# Fitting a nanobody to a surface of helices and loops

This site posed a problem of mixed chemistry: methionines and aromatic rings, which suit hydrophobic partners, lay among charged side chains and loop backbone, which are costly to bury unpaired. The target was a protein from the Parcubacteria group annotated as RNA signal recognition particle, possibly one domain of it. All structures and binding effects here were computed rather than measured, and may be mistaken.

Target: MAKYVDGFVFTVPEKNLSIYKKMAKEASVVWKKFGALDYKECRANNLSPDMHGMKAWSFPKMVKPKQGEEIWFSFIVYKSKKDRDAVNKKVMEYFNKKYANVEMKMPFDMKRFCTAGFTVEVE

Starting nanobody: QVQLVESGGGLVQPGGSLRLSCAASGFTSSLFYMAWFRQAPGKEREGVSWLNVLFGYTTYVDSVKDRFTISRHNANNTVYLQMNMLKPEDTAIYYCAASSWMFANLSAKPYDYWGQGTQVTVSS

Computed backbone of the complex, before any changes:
Amino acid sequence: MAKYVDGFVFTVPEKNLSIYKKMAKEASVVWKKFGALDYKECRANNLSPDMHGMKAWSFPKMVKPKQGEEIWFSFIVYKSKKDRDAVNKKVMEYFNKKYANVEMKMPFDMKRFCTAGFTVEVE
Amino acid sequence: QVQLVESGGGLVQPGGSLRLSCAASGFTSSLFYMAWFRQAPGKEREGVSWLNVLFGYTTYVDSVKDRFTISRHNANNTVYLQMNMLKPEDTAIYYCAASSWMFANLSAKPYDYWGQGTQVTVSS
Repeated sequence: MAKYVDGFVFTVPEKNLSIYKKMAKEASVVWKKFGALDYKECRANNLSPDMHGMKAWSFPKMVKPKQGEEIWFSFIVYKSKKDRDAVNKKVMEYFNKKYANVEMKMPFDMKRFCTAGFTVEVE
Repeated sequence: QVQLVESGGGLVQPGGSLRLSCAASGFTSSLFYMAWFRQAPGKEREGVSWLNVLFGYTTYVDSVKDRFTISRHNANNTVYLQMNMLKPEDTAIYYCAASSWMFANLSAKPYDYWGQGTQVTVSS
């Protein structure tokens, strides 16, 4: 079975960096606990790399962050698609139990959040 | 504002099937959960099933496991409840609900938005 990746591109307001990193740190621990092979939350550093005259699309044009927002690229690696489904079920059950009576809102605008699943074809 | 409109209720014989629909409209991009609740005559409202709209994970109350399936059509923000092998004890008003909380369960507290309900009657 091929390895599998959940990929994420989104924006986080700069003012919410600290709270998002705290949430992401707990998520990383829990995903890995239930079997994720890797978990990375990546804040943009260079959104305008030198393309040496090549025409290329860019993350800012795709994501269209608002003023005061930073682009993030994050991913979770699993043993297979079937394993990804099992891990995510356990993670969701864990957090829904832990935070059952806690109003928690996402610290970023879901309108600029996208996610997809990917099969690992080469490693 | 989010609006939820249920449809698909009706009268069915024991062992029969019905498919409920919940159409969500308005500002739906902040929703993380869609759920079905039900209220039988003389009883408290109870959660039946929920779906995490981001990751597609589902949960069911034990009494409907393997008989009911919650699903979602991404293109039109519609959530379904396929109800098979219906029993008289499934008779209730079924409500669609939605939550903007990151984490929810089958209790009503996390759910900010509710539909008007659709009647399901299972009777011979």

Numbering is sequential along each chain, not by an antibody scheme. Each mutant was compared with its parent, the best design so far. Replacements were always in the nanobody, and the residues they contacted belong to the target.

## Mutant 1

Tryptophan went in place of Phe103, a CDR3 residue resting against target Phe95, Asn96, Tyr99 and Met104. Predicted affinity was essentially unchanged, and the parent was kept. The larger ring reached Met92 but left Met104, apparently an even trade.

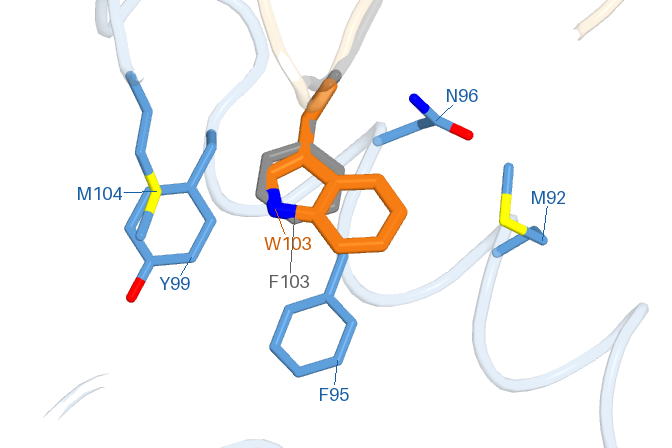
Tryptophan (orange) in place of Phe103 (gray), with target Met92, Phe95, Tyr99 and Met104 (blue). Dashes in these pictures mark polar contacts in a single prediction; the description keeps to bonds found in a majority of the models.

## Mutant 2

This mutant had aspartate in place of CDR1's Phe27, leucine in place of Phe103 and methionine in place of Asn105. Phe27 had leaned on target Lys111, Phe103 had occupied the Phe95 patch, and Asn105 had grazed Ala100. The modelled interface deteriorated severely, with no reliable docking. Losing both rings may have removed too much packing.

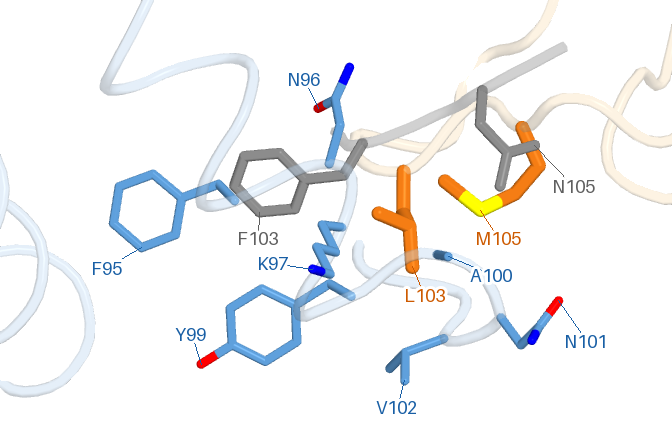
Leucine 103 and methionine 105, overlaid on the parent's pose near target Phe95, Tyr99 and Ala100.

## Mutant 3

Tryptophan went in place of Leu54, tyrosine in place of Ser100 and leucine in place of Trp101. The old residues had touched target Phe113, Lys105 (with a hydrogen bond) and Asn101 through Glu103, respectively. By the model, binding became far less likely. No trustworthy complex emerged; crowding by the new rings is one possibility.

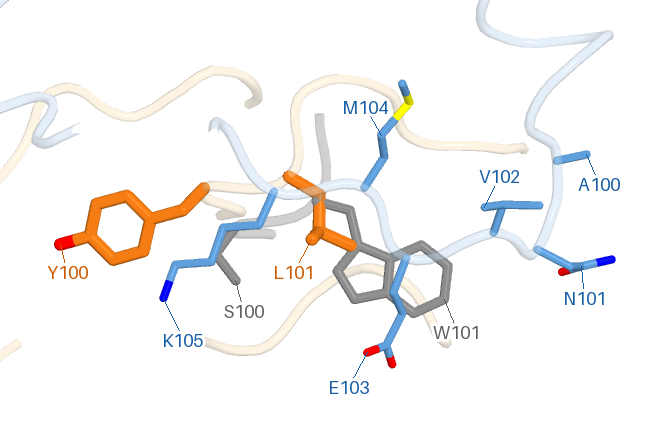
Tyrosine 100 and leucine 101 beside the target loop from Ala100 to Lys105.

## Mutant 4

Here tyrosines stood in place of Phe27 and Trp101, aspartate in place of Ser100, and leucine in place of Phe103. The originals had contacted target Lys111, the Asn101–Lys105 stretch and the Phe95 patch. Predicted affinity fell steeply, and the nanobody's placement became uncertain. Leucine 103 was shared with mutant 2, though never tested alone.

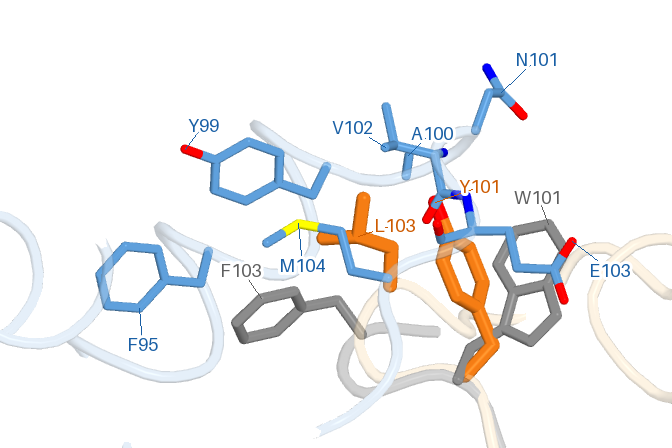
Tyrosine 101 and leucine 103, superposed on the parent's pose near target Phe95, Tyr99 and Glu103.

## Mutant 5

The replacements were tyrosine in place of Phe32, arginine in place of Trp101 and leucine in place of Met102. Phe32 had covered target Met106 and Met110, Trp101 had lain along Asn101 through Glu103, and Met102 had touched Met23 and Met104 through Met106.

The modelled interface improved, and this became the parent. Tyr32 kept both methionines, added Lys105 and hydrogen-bonded to the Met106 backbone. Arg101 bonded to the Ala100 backbone and lay against Glu103, while Leu102 preserved the backbone pairing with Met104. Added polar bonds plausibly helped, though the credit could not be divided.

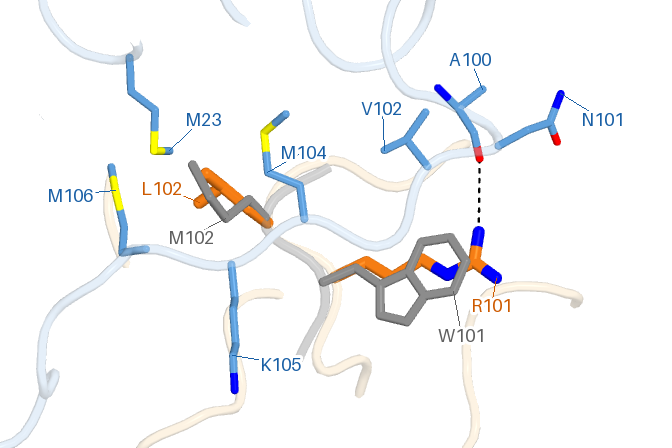
Arginine 101 and leucine 102 with target Ala100, Met104 and Met106.

## Mutant 6

Glutamine was tried in place of Tyr32, which had engaged target Lys105, Met106 and Met110. This mutant was expected to be a much weaker binder. Glutamine retained only packing on Met106, suggesting that a flexible amide could not substitute for a ring carrying a hydroxyl.

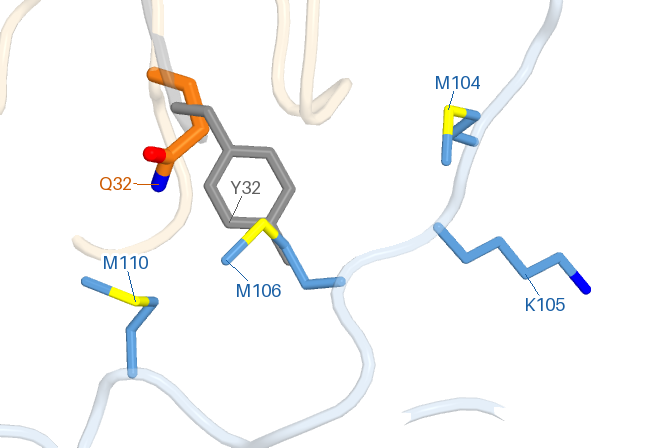
Glutamine in place of Tyr32, near target Lys105, Met106 and Met110.

## Mutant 7

Tyrosine went in place of CDR2's Leu54, which sat among target Met106, Met110 and Phe113. Predicted affinity dropped sharply. Tyrosine touched only Met110, and the nanobody's Tyr32 lost its bond to Met106. The ring was probably too bulky, disturbing its neighbour as well.

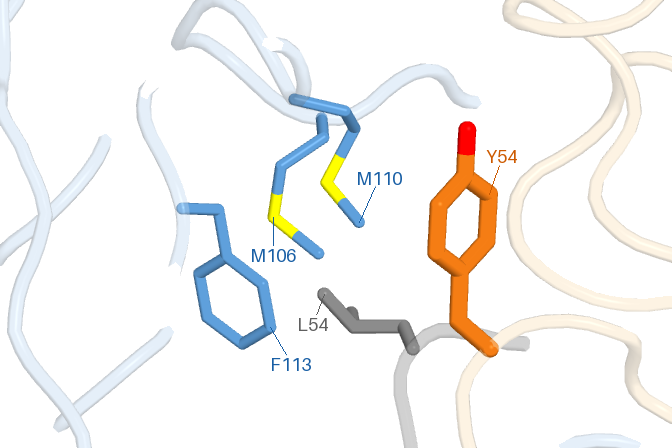
Tyrosine in place of Leu54, with target Met106, Met110 and Phe113.

## Mutant 8

Proline stood in place of Gly56, which had only brushed target Arg84. The replacement was expected to reduce affinity. Proline met Thr115 and made a backbone bond to Arg84, but the nanobody's Phe55 lost its own, perhaps because proline constrained the loop.

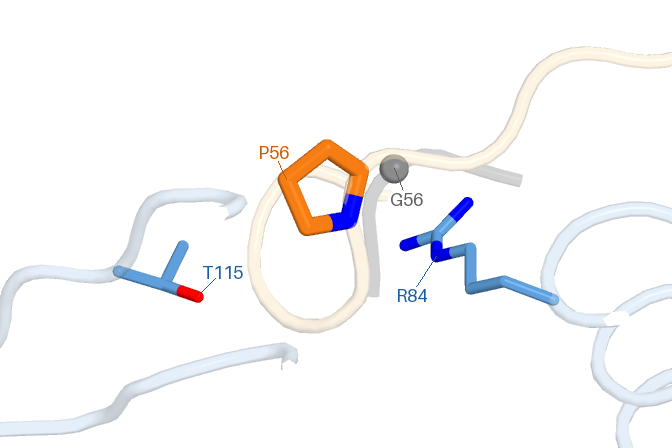
Proline in place of Gly56, between target Arg84 and Thr115.

## Mutant 9

Next came tyrosine in place of Arg101, which had touched target Glu103 and bonded to the Ala100 backbone. The modelled interface deteriorated markedly. Tyrosine lay against Val102 and Glu103 without that bond. Beside a glutamate, a positive charge presumably suited better than a neutral ring.

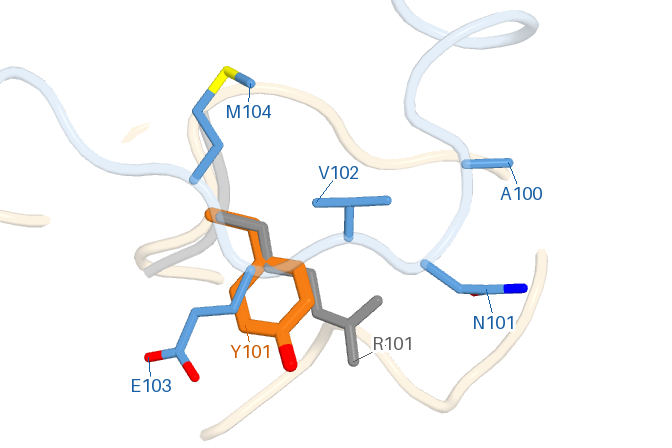
Tyrosine in place of Arg101, along target Ala100, Val102 and Glu103.

## Mutant 10

Isoleucine went in place of Ala104, whose backbone bonded to target Asn96. Predicted affinity rose, and the replacement was carried forward. That bond persisted; elsewhere, the nanobody's Leu54 reached Phe108 and Arg101 released Ala100. Isoleucine added no direct contact, so the gain had no clear explanation, though it may have braced CDR3.

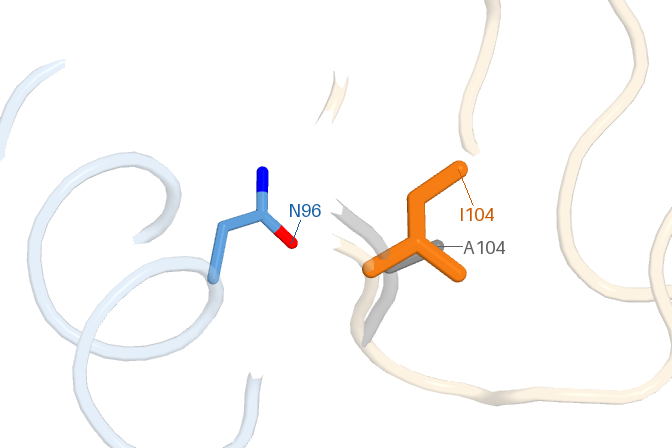
Isoleucine in place of Ala104, beside target Asn96.

## Mutant 11

This mutant carried methionine in place of Tyr33, valine in place of Leu54 and proline in place of Leu102. Tyr33 had bonded to target Asn96, Leu54 had nestled by Met106, Phe108, Met110 and Phe113, and Leu102 had paired with the Met104 backbone. Binding was much less likely, by the model, which found no convincing arrangement. Proline lacks an amide hydrogen and could have broken that pairing, but the other replacements also removed interacting atoms.

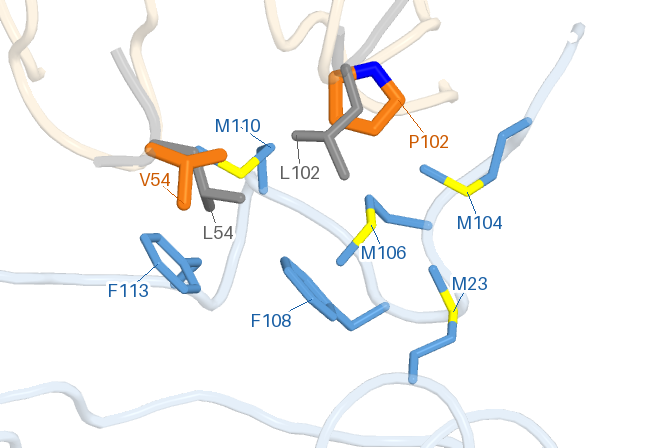
Valine 54 and proline 102 with target Met104, Met106 and Phe113.

## Mutant 12

Phenylalanine went in place of Tyr32, threonine in place of Ser100 and arginine in place of Leu106. Tyr32 had bonded to target Met106; Ser100 now only skimmed Met104 and Lys105, and Leu106 skimmed Asn96. Predicted affinity fell substantially. Phenylalanine kept Met106 and Met110 but lost Lys105 and the hydrogen bond, while the other newcomers made no lasting contact. The missing hydroxyl was a likely contributor.

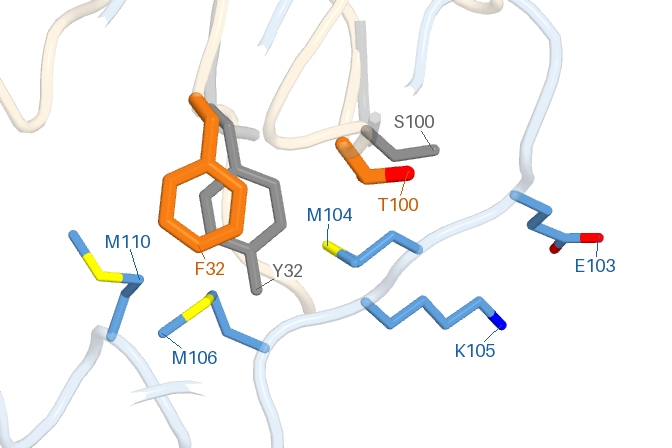
Phenylalanine 32 and threonine 100 near target Lys105, Met106 and Met110.

## Mutant 13

Phenylalanine in place of Tyr32 was combined with methionine in place of Leu102, tyrosine in place of Phe103 and alanine in place of Ile104. The outgoing residues had engaged target Met106, Met104, the Phe95 patch and Asn96, respectively. A far weaker binder was expected. Methionine regained Met23 and tyrosine traded Met92 for Asn96, but position 32 again lost its bond. Undoing earlier favorable replacements probably mattered, obscuring any effect of tyrosine 103.

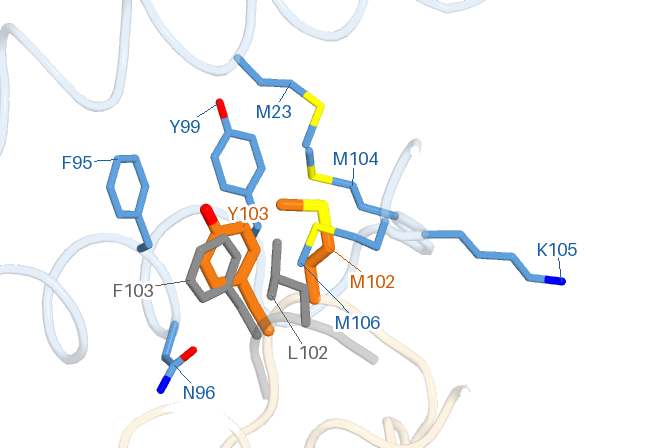
Methionine 102 and tyrosine 103 with target Met23, Phe95, Tyr99 and Met104.

## Mutant 14

Isoleucine went in place of Leu54, aspartates in place of Gly56 and Asn105, and arginine in place of Ser100. Leu54 had occupied the Met106–Phe113 cluster of the target, Gly56 had made a backbone bond to Arg84, and the other two were peripheral.

Together they were expected to enhance affinity, giving a new parent. Asp56 kept the backbone bond and added a salt bridge with Arg84, the likeliest benefit, though it was not isolated. Ile54 held the cluster except for Phe108; Arg100 and Asp105 remained marginal.

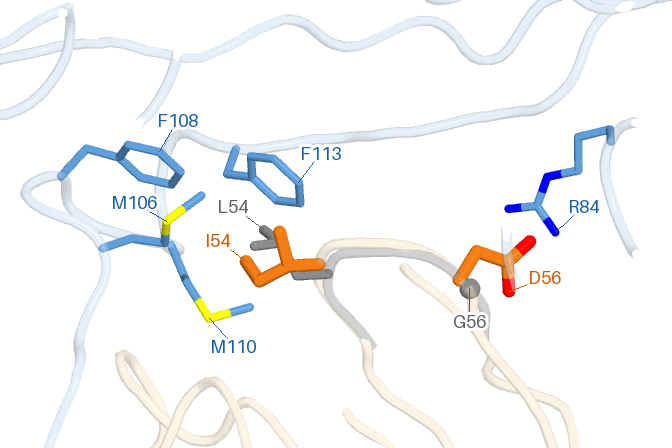
Isoleucine 54 and aspartate 56 with target Arg84, Met106, Met110 and Phe113.

## Mutant 15

Aspartate was put in place of Phe103, then enclosed by target Met92, Phe95, Tyr99 and Met104. Predicted affinity plunged, and no dependable pose remained. Burying a carboxylate among these largely nonpolar side chains would probably cost hydration while sacrificing the ring's packing.

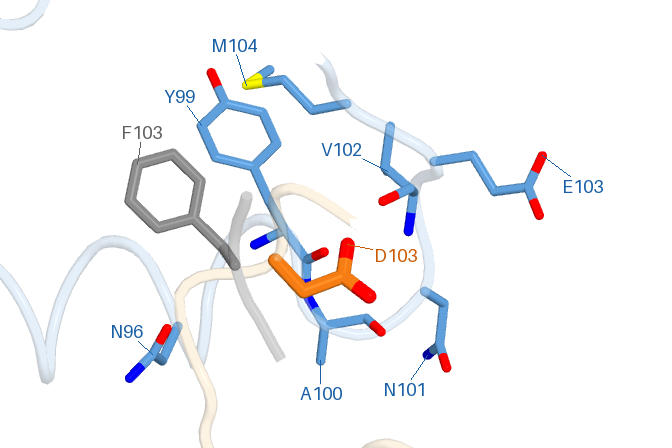
Aspartate in place of Phe103, overlaid on the parent's pose near target Tyr99 and Met104.

## Mutant 16

Tryptophan stood in place of Tyr32, the partner of target Lys105, Met106 and Met110. The modelled interface deteriorated greatly. Like phenylalanine, tryptophan covered the methionines but missed Lys105 and the backbone bond, suggesting that aromatic bulk alone was insufficient.

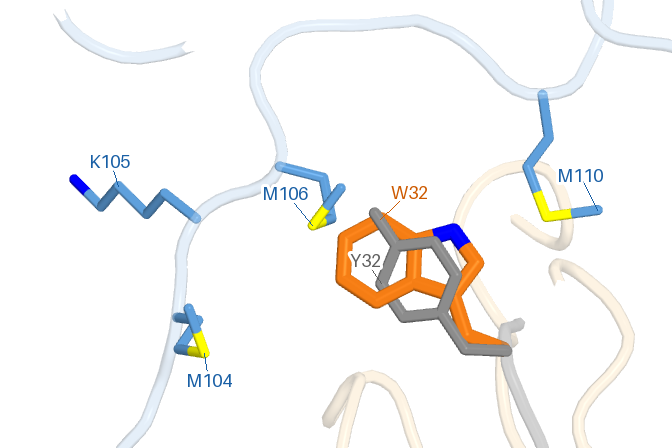
Tryptophan in place of Tyr32, near target Lys105, Met106 and Met110.

## Mutant 17

Glutamate went in place of Tyr57, and leucines in place of Arg101 and Phe103. Tyr57 had rested on target Asn88, Lys89 and Met92, Arg101 now formed a salt bridge with Glu103, and Phe103 filled its hydrophobic patch. The model made binding far less likely and could not settle on a complex. Removing both rings and a charge pair was presumably too costly.

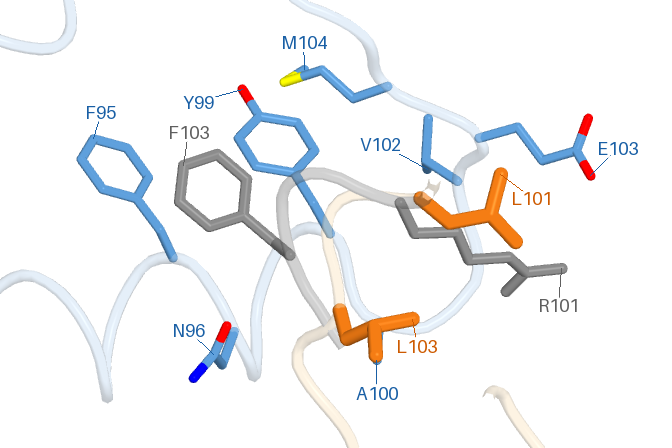
Leucines 101 and 103, superposed on the parent's pose near target Phe95, Tyr99 and Glu103.

## Mutant 18

Valine went in place of CDR1's Ser29, which touched target Lys111. Predicted affinity held about level, and the parent stayed. Valine made no persistent contact, while the nanobody's Arg100 gained a salt bridge with Glu103. Either the Lys111 contact mattered little or the changes offset each other.

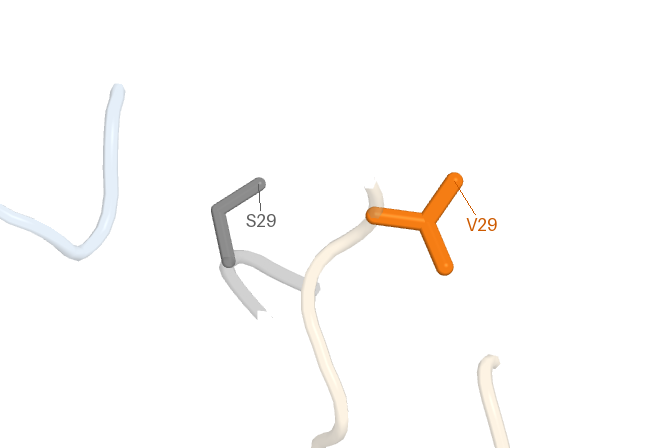
Valine in place of Ser29, with the parent laid onto the mutant's pose and no target residue close enough to draw.

## What the predictions favor

The best design was mutant 14, which included the replacements from mutants 5 and 10. It had a confidently modelled interface and was expected to be a much stronger binder than the starting nanobody.

Final nanobody: QVQLVESGGGLVQPGGSLRLSCAASGFTSSLYYMAWFRQAPGKEREGVSWLNVIFDYTTYVDSVKDRFTISRHNANNTVYLQMNMLKPEDTAIYYCAASRRLFIDLSAKPYDYWGQGTQVTVSS

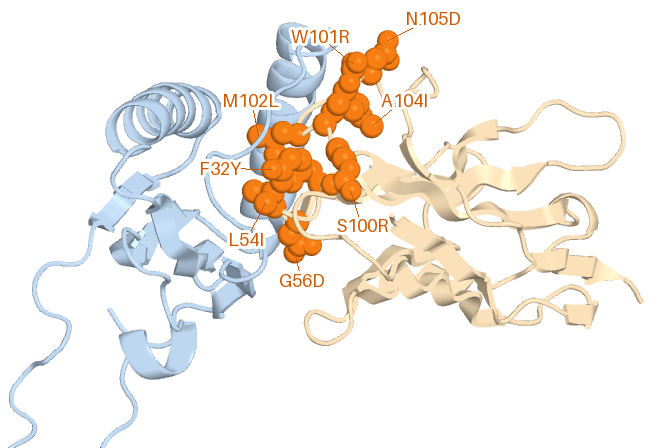
The final complex, with the target pale blue, the nanobody pale orange and the replaced side chains as orange spheres.

The predictions favored hydrophobic packing edged by well-placed polar bonds. Nanobody position 103 suited phenylalanine or tryptophan against target Met92, Phe95 and Tyr99. Position 32 called for tyrosine, covering the methionines while bonding to the Met106 backbone, and position 54 for leucine or isoleucine beside Met106, Met110 and Phe113.

Arginine at 101 complemented target Glu103, and aspartate at 56 complemented Arg84, although the latter was tested only in combination. Isoleucine was preferred to alanine at 104. The best design also retained Leu102's backbone pairing with target Met104, Tyr33's bond to Asn96, and the packing of Phe55 and Tyr57 around Met92.

Single replacements argued against aspartate at 103, glutamine or tryptophan at 32, tyrosine at 54 or 101, and proline at 56. Leucine at 103 and phenylalanine at 32 were also suspect, since every combination that introduced either was predicted to bind far more weakly.